Designing a minibinder for a MIP18 family-like protein

How does a small helical binder grip a surface where greasy side chains, charges and exposed backbone lie side by side? Covering nonpolar groups is favorable, but a polar group stripped of water needs a new partner. Our target, a MIP18 family-like domain-containing protein from Sulfurihydrogenibium, poses this problem.

Target sequence: MVQKIYEIMKDIYDPEIPLNFVDLGLIKSITLNGNEVNIVMTLTSPECPLKDVIVQNIQNRILSEIENVEKVNIYFDFTKVWTASDISKEGREKLKKLGWNL

Starting binder, 82 residues: SLTKKERVKEMIIKQYEEYIKELKEKGGDKEIIKLLEELLEKLEKESPENSKKVGKYSDSLLALAFAAENPGMLPYAIRYIQ

Here is the predicted structure of the unmutated complex.
């Protein structure tokens, strides 16, 4: 169940870096509590004007594809500032293939 | 159930109808607005039972919204339209 949610998050890309949310290291935790999903995550910029749209997109994707889930709660944690060092090894390889330099 | 899938599709459509309205009021890029509207029309015709396709339309709409806020991202957004 949680693994399926991670796979959905791999389909959602950042507005500034052409890399999905998992490879960017934005996902801090995904947990299930009954039929509710709780996601703790950050963004590459806390000032993103599309935060609400991103939240709704994540919620809609999970609700649409996972029948057991009835509620998705998204919690943003900006206490630790995201840096490029948070990008996964797989993420760095993908950016290299695109010719993208951070 | 079918009603959940229908509600999710309706929520996505309403979300982007509201976003497009706001973008027009701010004088947003007319070409990106046109792409958003065209993709939303395709989603409206899609069966809610095709959850993966509905999800792909939602991701594509989000990518176009990102391009509306950061035009340099439009080339990357285009891959979700195809």
């Amino acid at each position: 169940m949680v693994q399926k949610i991670y796979e959905i998050m791999k389909d959602i890309y950042d507005p500034e870096i052409p890399l999905n949310f998992v490879d960017l290291g934005l996902i801090k935790s995904i947990t299930l509590n009954g039929n509710e999903v709780n996601i703790v995550m950050t963004l590459t910029s806390p000032e993103c004007p599309l935060k609400d749209v991103i939240v709704q997109n994540i919620q809609n994707r999970i609700l649409s594809e996972i029948e057991n889930v009835e509620k998705v709660n998204i919690y943003f944690d900006f206490t630790k500032v995201w840096t490029a060092s948070d990008i996964s090894k797989e993420g760095r390889e993908k950016l290299k293939k695109l010719g993208w330099n951070l | 159930s079918l009603t959940k899938k229908e509600r999710v599709k309706e929520m996505i459509i309403k979300q982007y109808e509201e976003y497009i309205k706001e973008l027009k009021e701010k004088g947003g890029d007319k070409e990106i607005i046109k792409l958003l509207e065209e993709l939303l029309e395709k989603l409206e015709k899609e069966s809610p039972e095709n959850s993966k396709k509905v999800g792909k339309y939602s991701d594509s709409l989000l990518a176009l919204a990102f391009a509306a806020e950061n035009p340099g991202m439009l080339p990357y957004a285009i891959r979700y339209i195809q």

All structures and binding effects here are computed rather than measured, and may be mistaken. Each trial makes substitutions in the best design so far.

Problem. In the binder's first helix, K4 hydrogen-bonds to the backbone of target L63, I66 and V69, while V8 rests on target N60 and S64. Do K4Y and V8W together hurt or help binding?

Solution. They are predicted to hurt greatly. No reliable pose emerges. Lost hydrogen bonds or crowding could be responsible, but we cannot separate the substitutions.

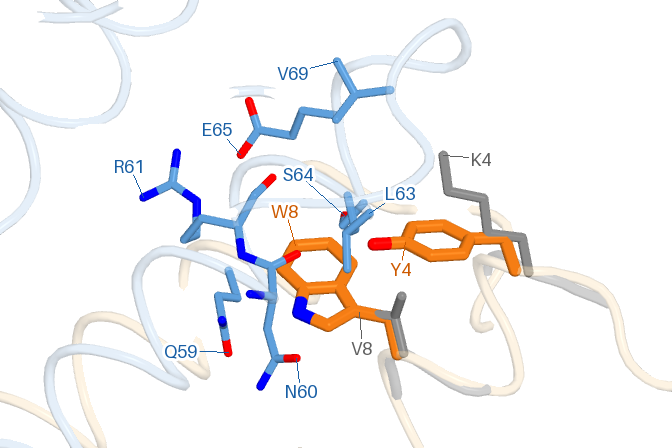
K4Y and V8W overlaid on the earlier pose near target N60, L63, S64 and V69, with old side chains gray, new ones orange and target residues blue. Only one of the repeated predictions is pictured each time, with dashes for its possible hydrogen bonds; the discussion ignores those that don't recur across predictions.

Problem. S58, in the binder's third helix, hydrogen-bonds to target N57. Is S58Q likely to strengthen binding?

Solution. No, predicted binding weakens. Glutamine keeps that bond, but binder Q15 and S51 lose theirs to target N60 and S64. The longer side chain may nudge the helices out of register.

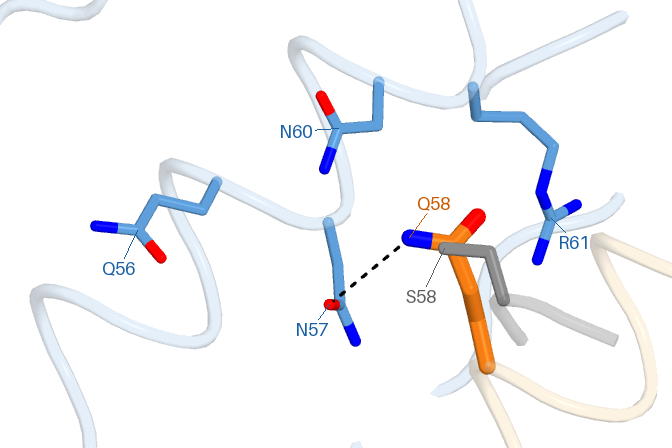
S58Q beside target N57, N60 and R61.

Problem. Binder loop residue N70 only grazes target P15 and E16. Is N70A harmful or helpful?

Solution. Very harmful, the prediction suggests. The binder finds no convincing placement. Such slight contacts do not explain this; perhaps asparagine shapes the loop.

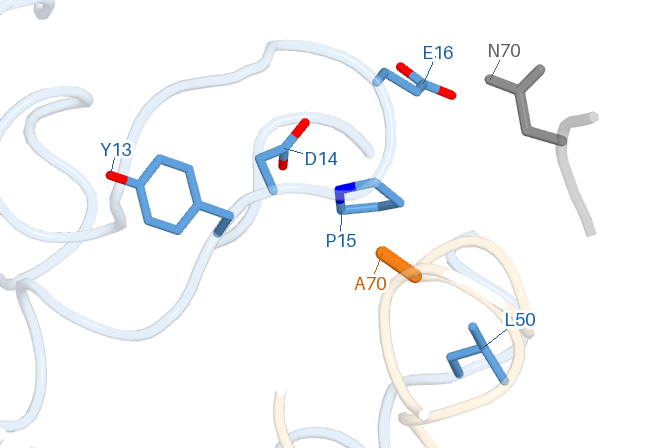
N70A overlaid on the earlier pose near target P15 and E16.

Problem. D59, in the binder's third helix, hydrogen-bonds to target N57 and forms a salt bridge with target R61, but lies near the target's negative D11. Say whether D59I hurts or helps.

Solution. It hurts predicted binding badly, leaving the pose uncertain. Losing both polar partners probably outweighs any relief from repulsion.

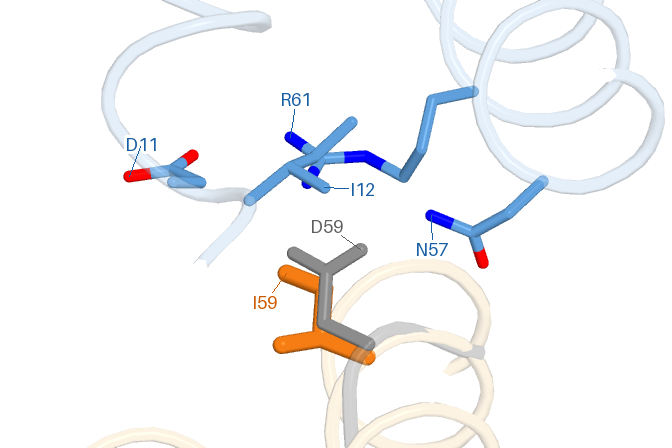
D59I overlaid on the earlier pose near target D11, N57 and R61.

Problem. Y76, in the binder's fourth helix, lies against target P18 and W100. Is Y76E likely to strengthen binding?

Solution. No, it is expected to weaken it sharply. No dependable pose results, possibly because a charge suits these nonpolar rings poorly.

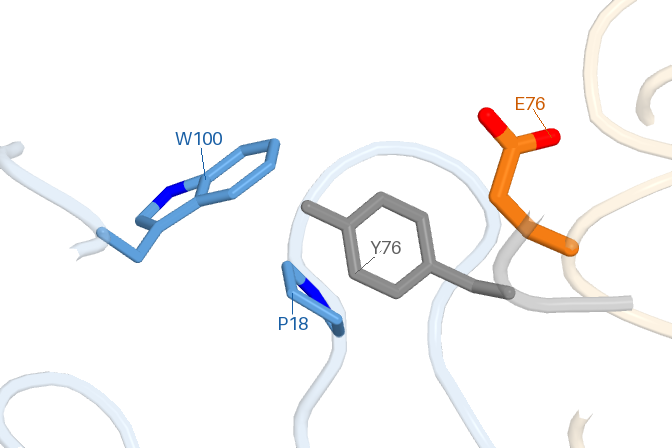
Y76E overlaid on the earlier pose near target P18 and W100.

Problem. A65, in the binder's third helix, brushes target L50. Is A65L harmful or helpful?

Solution. Neither, as modelled. Leucine reaches target V53 while binder Y16 loses it, perhaps an even trade. We keep alanine.

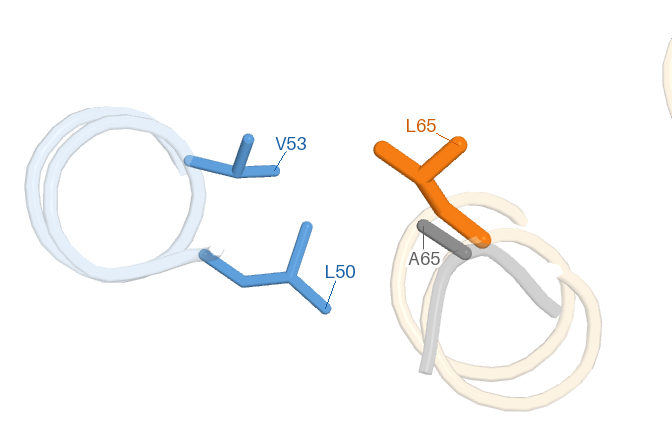
A65L beside target L50 and V53.

Problem. Farther along that helix, binder E69 leans on target L50. Does E69L hurt or help?

Solution. It hurts predicted binding severely. Although two leucines seem natural partners, no trustworthy pose forms. This helix end may need a polar side chain.

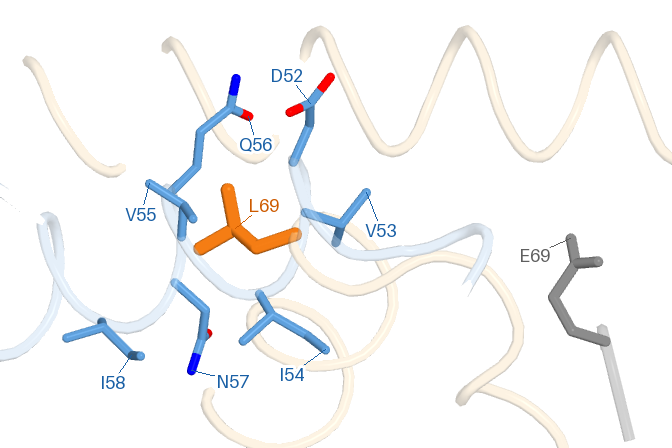
E69L overlaid on the earlier pose, with target V53, I54 and N57.

Problem. Binder K4 bonds to target backbone, and binder N70 skims target P15 and E16. Is K4R with N70Y likely to strengthen binding?

Solution. No, computed binding is far weaker. The placement is unresolved even though arginine preserves the charge. Losing N70 might suffice, as N70A suggests, but either substitution could contribute.

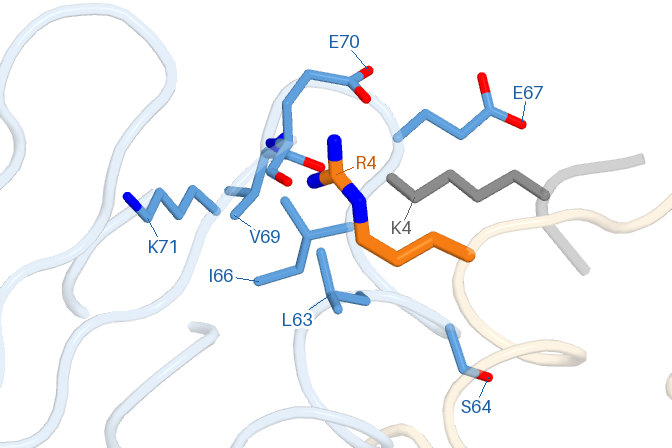
K4R overlaid on the earlier pose near target L63, I66 and V69.

Problem. Return to binder E69, resting on target L50. Is E69D harmful or helpful?

Solution. Harmful, by prediction. Aspartate keeps the charge but scarcely reaches target P49 and L50, so length seems to matter too.

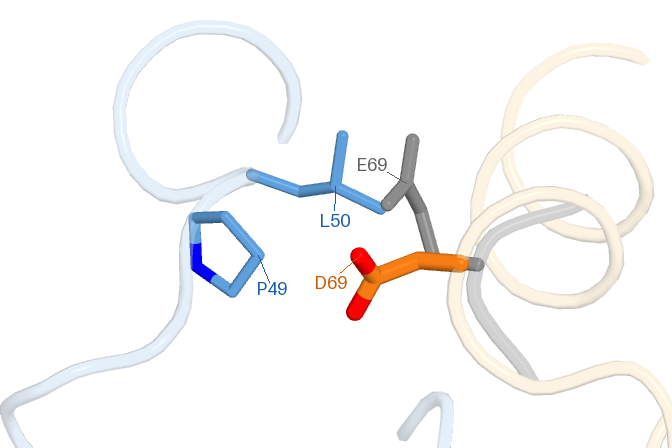
E69D beside target P49 and L50.

Problem. Consider binder N70 again, at the fringe of target P15 and E16. Say whether N70I hurts or helps.

Solution. It is predicted to hurt greatly, with no settled pose. Both small and bulky nonpolar replacements fare badly, hinting that the loop depends on asparagine's polarity or backbone preferences.

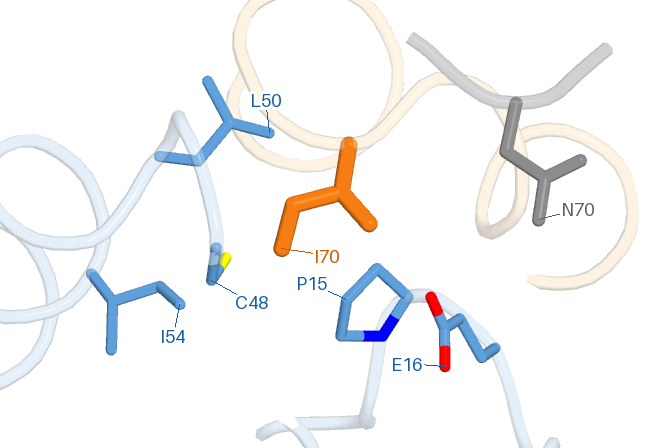
N70I overlaid on the earlier pose near target P15, E16 and L50.

Problem. F66, in the binder's third helix, covers target D14, P15, L50 and I54, and binder E69 also meets L50. Is F66E with E69I likely to strengthen binding?

Solution. No, modelled binding falls steeply. Both new residues touch target L50, and E66 retains P15 but loses D14 and I54. A carboxylate near the target's acidic D14 may be costly, though E69I could also be responsible.

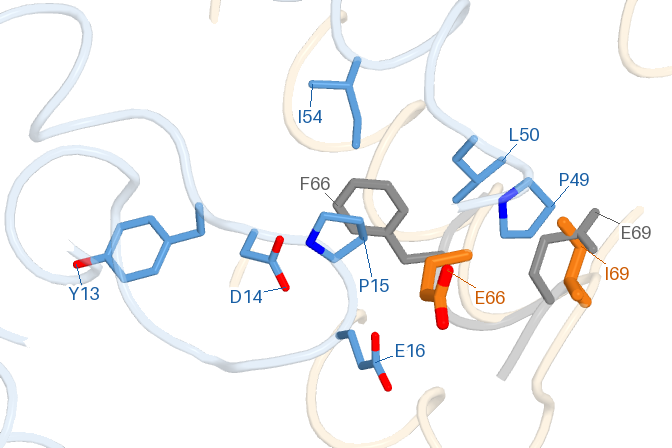
F66E and E69I near target D14, P15, L50 and I54.

Problem. Binder V8 sits against target N60 and S64, and binder E69 against target L50. Is V8Q with E69A harmful or helpful?

Solution. Harmful, as computed. Q8 adds a hydrogen bond to target N60, while A69 hardly reaches L50. That loss may outweigh the gain, though neither is isolated. The starting binder remains the best design so far.

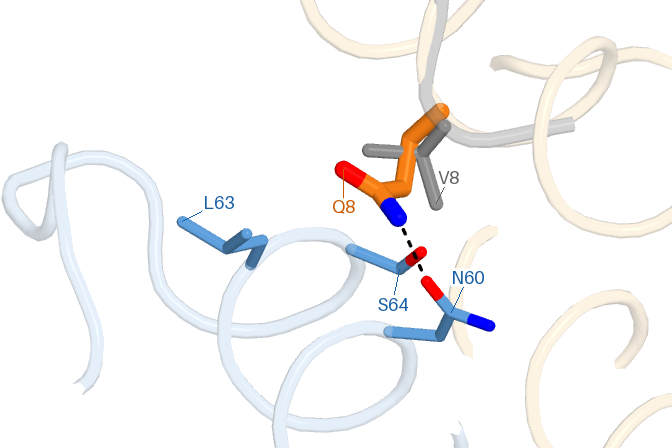
V8Q beside target N60, L63 and S64.

Problem. Binder F66 spreads its ring over target D14, P15, L50 and I54. Does F66N hurt or help?

Solution. It helps predicted binding greatly, and we carry it forward. Asparagine still touches target P15 and hydrogen-bonds to the backbone of target Y13 and D14. A small neutral amide probably satisfies polar groups that a ring can only cover.

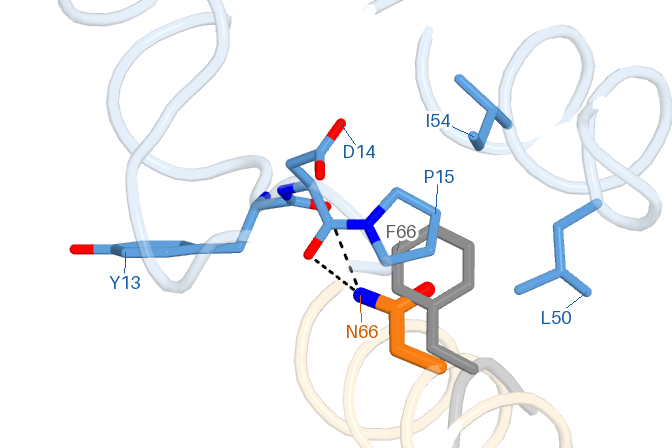
F66N beside target Y13, D14 and P15.

Problem. Y16, in the binder's first helix, contacts target V53, and binder Y76 now touches target P18, L98 and W100. Is Y16A with Y76F likely to strengthen binding?

Solution. Yes, predicted binding improves, and both are kept. Neither new residue holds a steady target contact, but salt bridges appear from binder R7 to target E70 and binder K56 to target D11. The binder may settle differently; neither substitution alone earns the credit.

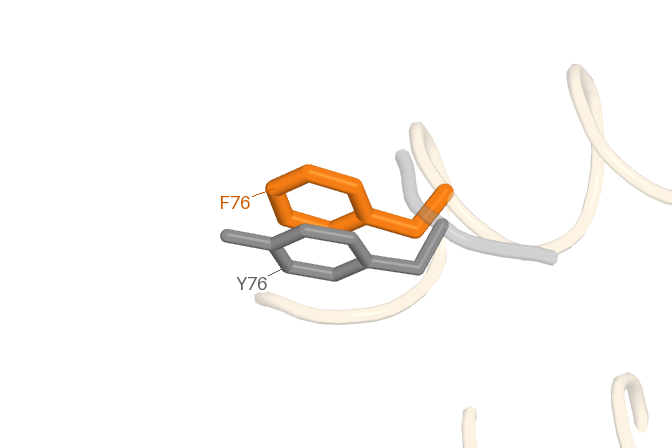
Y76F, with the old binder overlaid on the new pose and no target residue near enough to draw.

Problem. Binder D59 still pairs with target N57 and R61. Is D59Y harmful or helpful?

Solution. Very harmful, as modelled. Tyrosine meets target I12 and N57 and bonds to target Y13's backbone, but the pose shifts. These contacts apparently cannot replace aspartate's salt bridge and hydrogen bond.

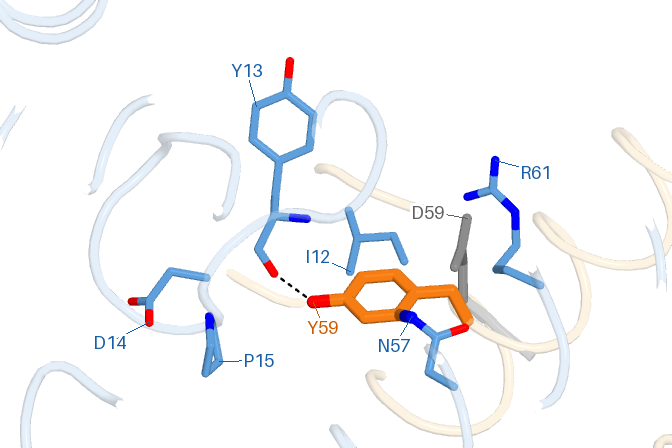
D59Y among target I12, Y13, N57 and R61.

Problem. A63, in the binder's third helix, has no lasting target contact. Say whether A63H hurts or helps.

Solution. It helps predicted binding and joins the best design so far. Histidine lies against target Y13 and P15 and hydrogen-bonds to Y13's backbone. Its polar ring seems to suit this loop, even though binder E69 loses contact with target L50.

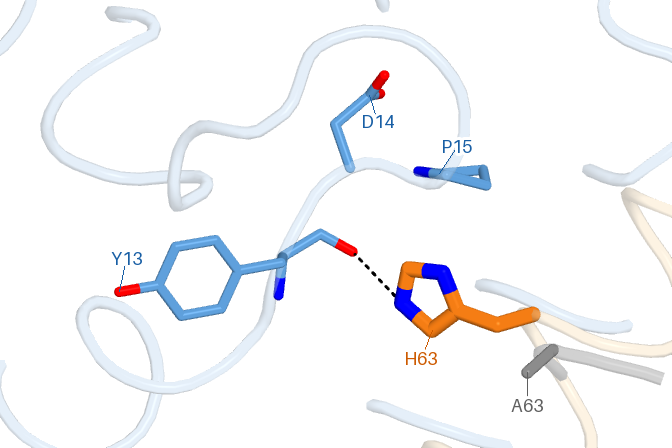
A63H beside target Y13, D14 and P15.

Problem. With H63 installed, binder D59 keeps its target partners N57 and R61. Is D59Y likely to strengthen binding in this setting?

Solution. No, predicted binding is again far weaker. Tyrosine rests only on target I12, and binder H63 loses target P15. A compact acid seems the better match beside R61.

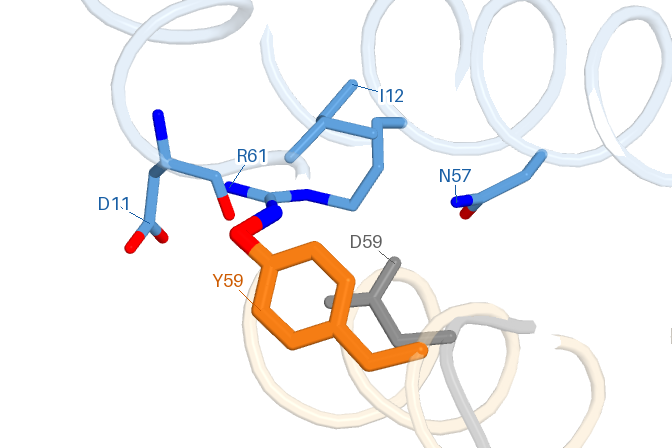
D59Y near target D11, I12, N57 and R61.

Problem. K52, in the binder's third helix, lies against target E65. Is K52L harmful or helpful?

Solution. Neither, by prediction. Leucine makes the same contact, suggesting that the charge adds little here. We retain lysine.

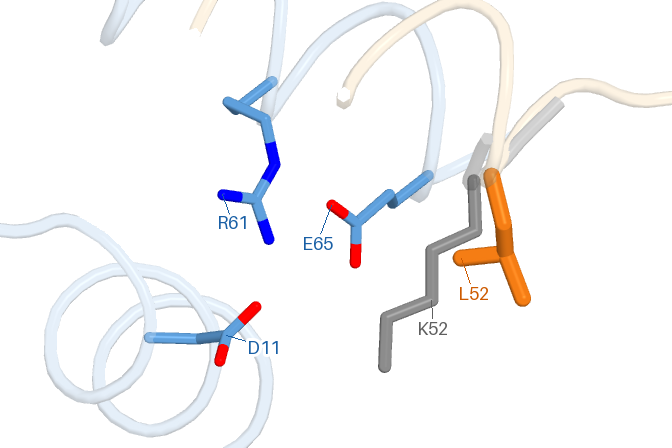
K52L near target D11, R61 and E65.

The best design overall carries Y16A, A63H, F66N and Y76F. Its interface is confidently modelled, and it is predicted to bind far better than the start.

Final sequence: SLTKKERVKEMIIKQAEEYIKELKEKGGDKEIIKLLEELLEKLEKESPENSKKVGKYSDSLLHLANAAENPGMLPFAIRYIQ

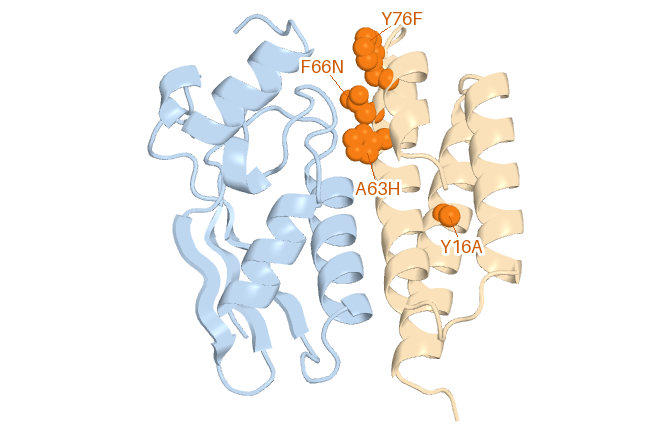
The final complex, with the target pale blue, the binder pale orange and side chains that differ from the start as orange spheres.

So what does this target want? The predictions favor hydrogen-bonding side chains, the binder's H63 and N66, against the target loop from Y13 to P15. They favor compact polar residues, binder S58 and D59, at target N57, with the acid also pairing with target R61. Between these patches, the binder's nonpolar L62 covers target P15, V53 and I54. In the binder's first helix, K4 bonds to target backbone while V8, I12 and Q15 line the target helix, though none of these residues is tested alone.

The predictions disfavor lengthening binder position 58, placing large nonpolar or aromatic groups at 59, putting an acid at 76, and replacing E69 or N70, even though those two make little contact with the target.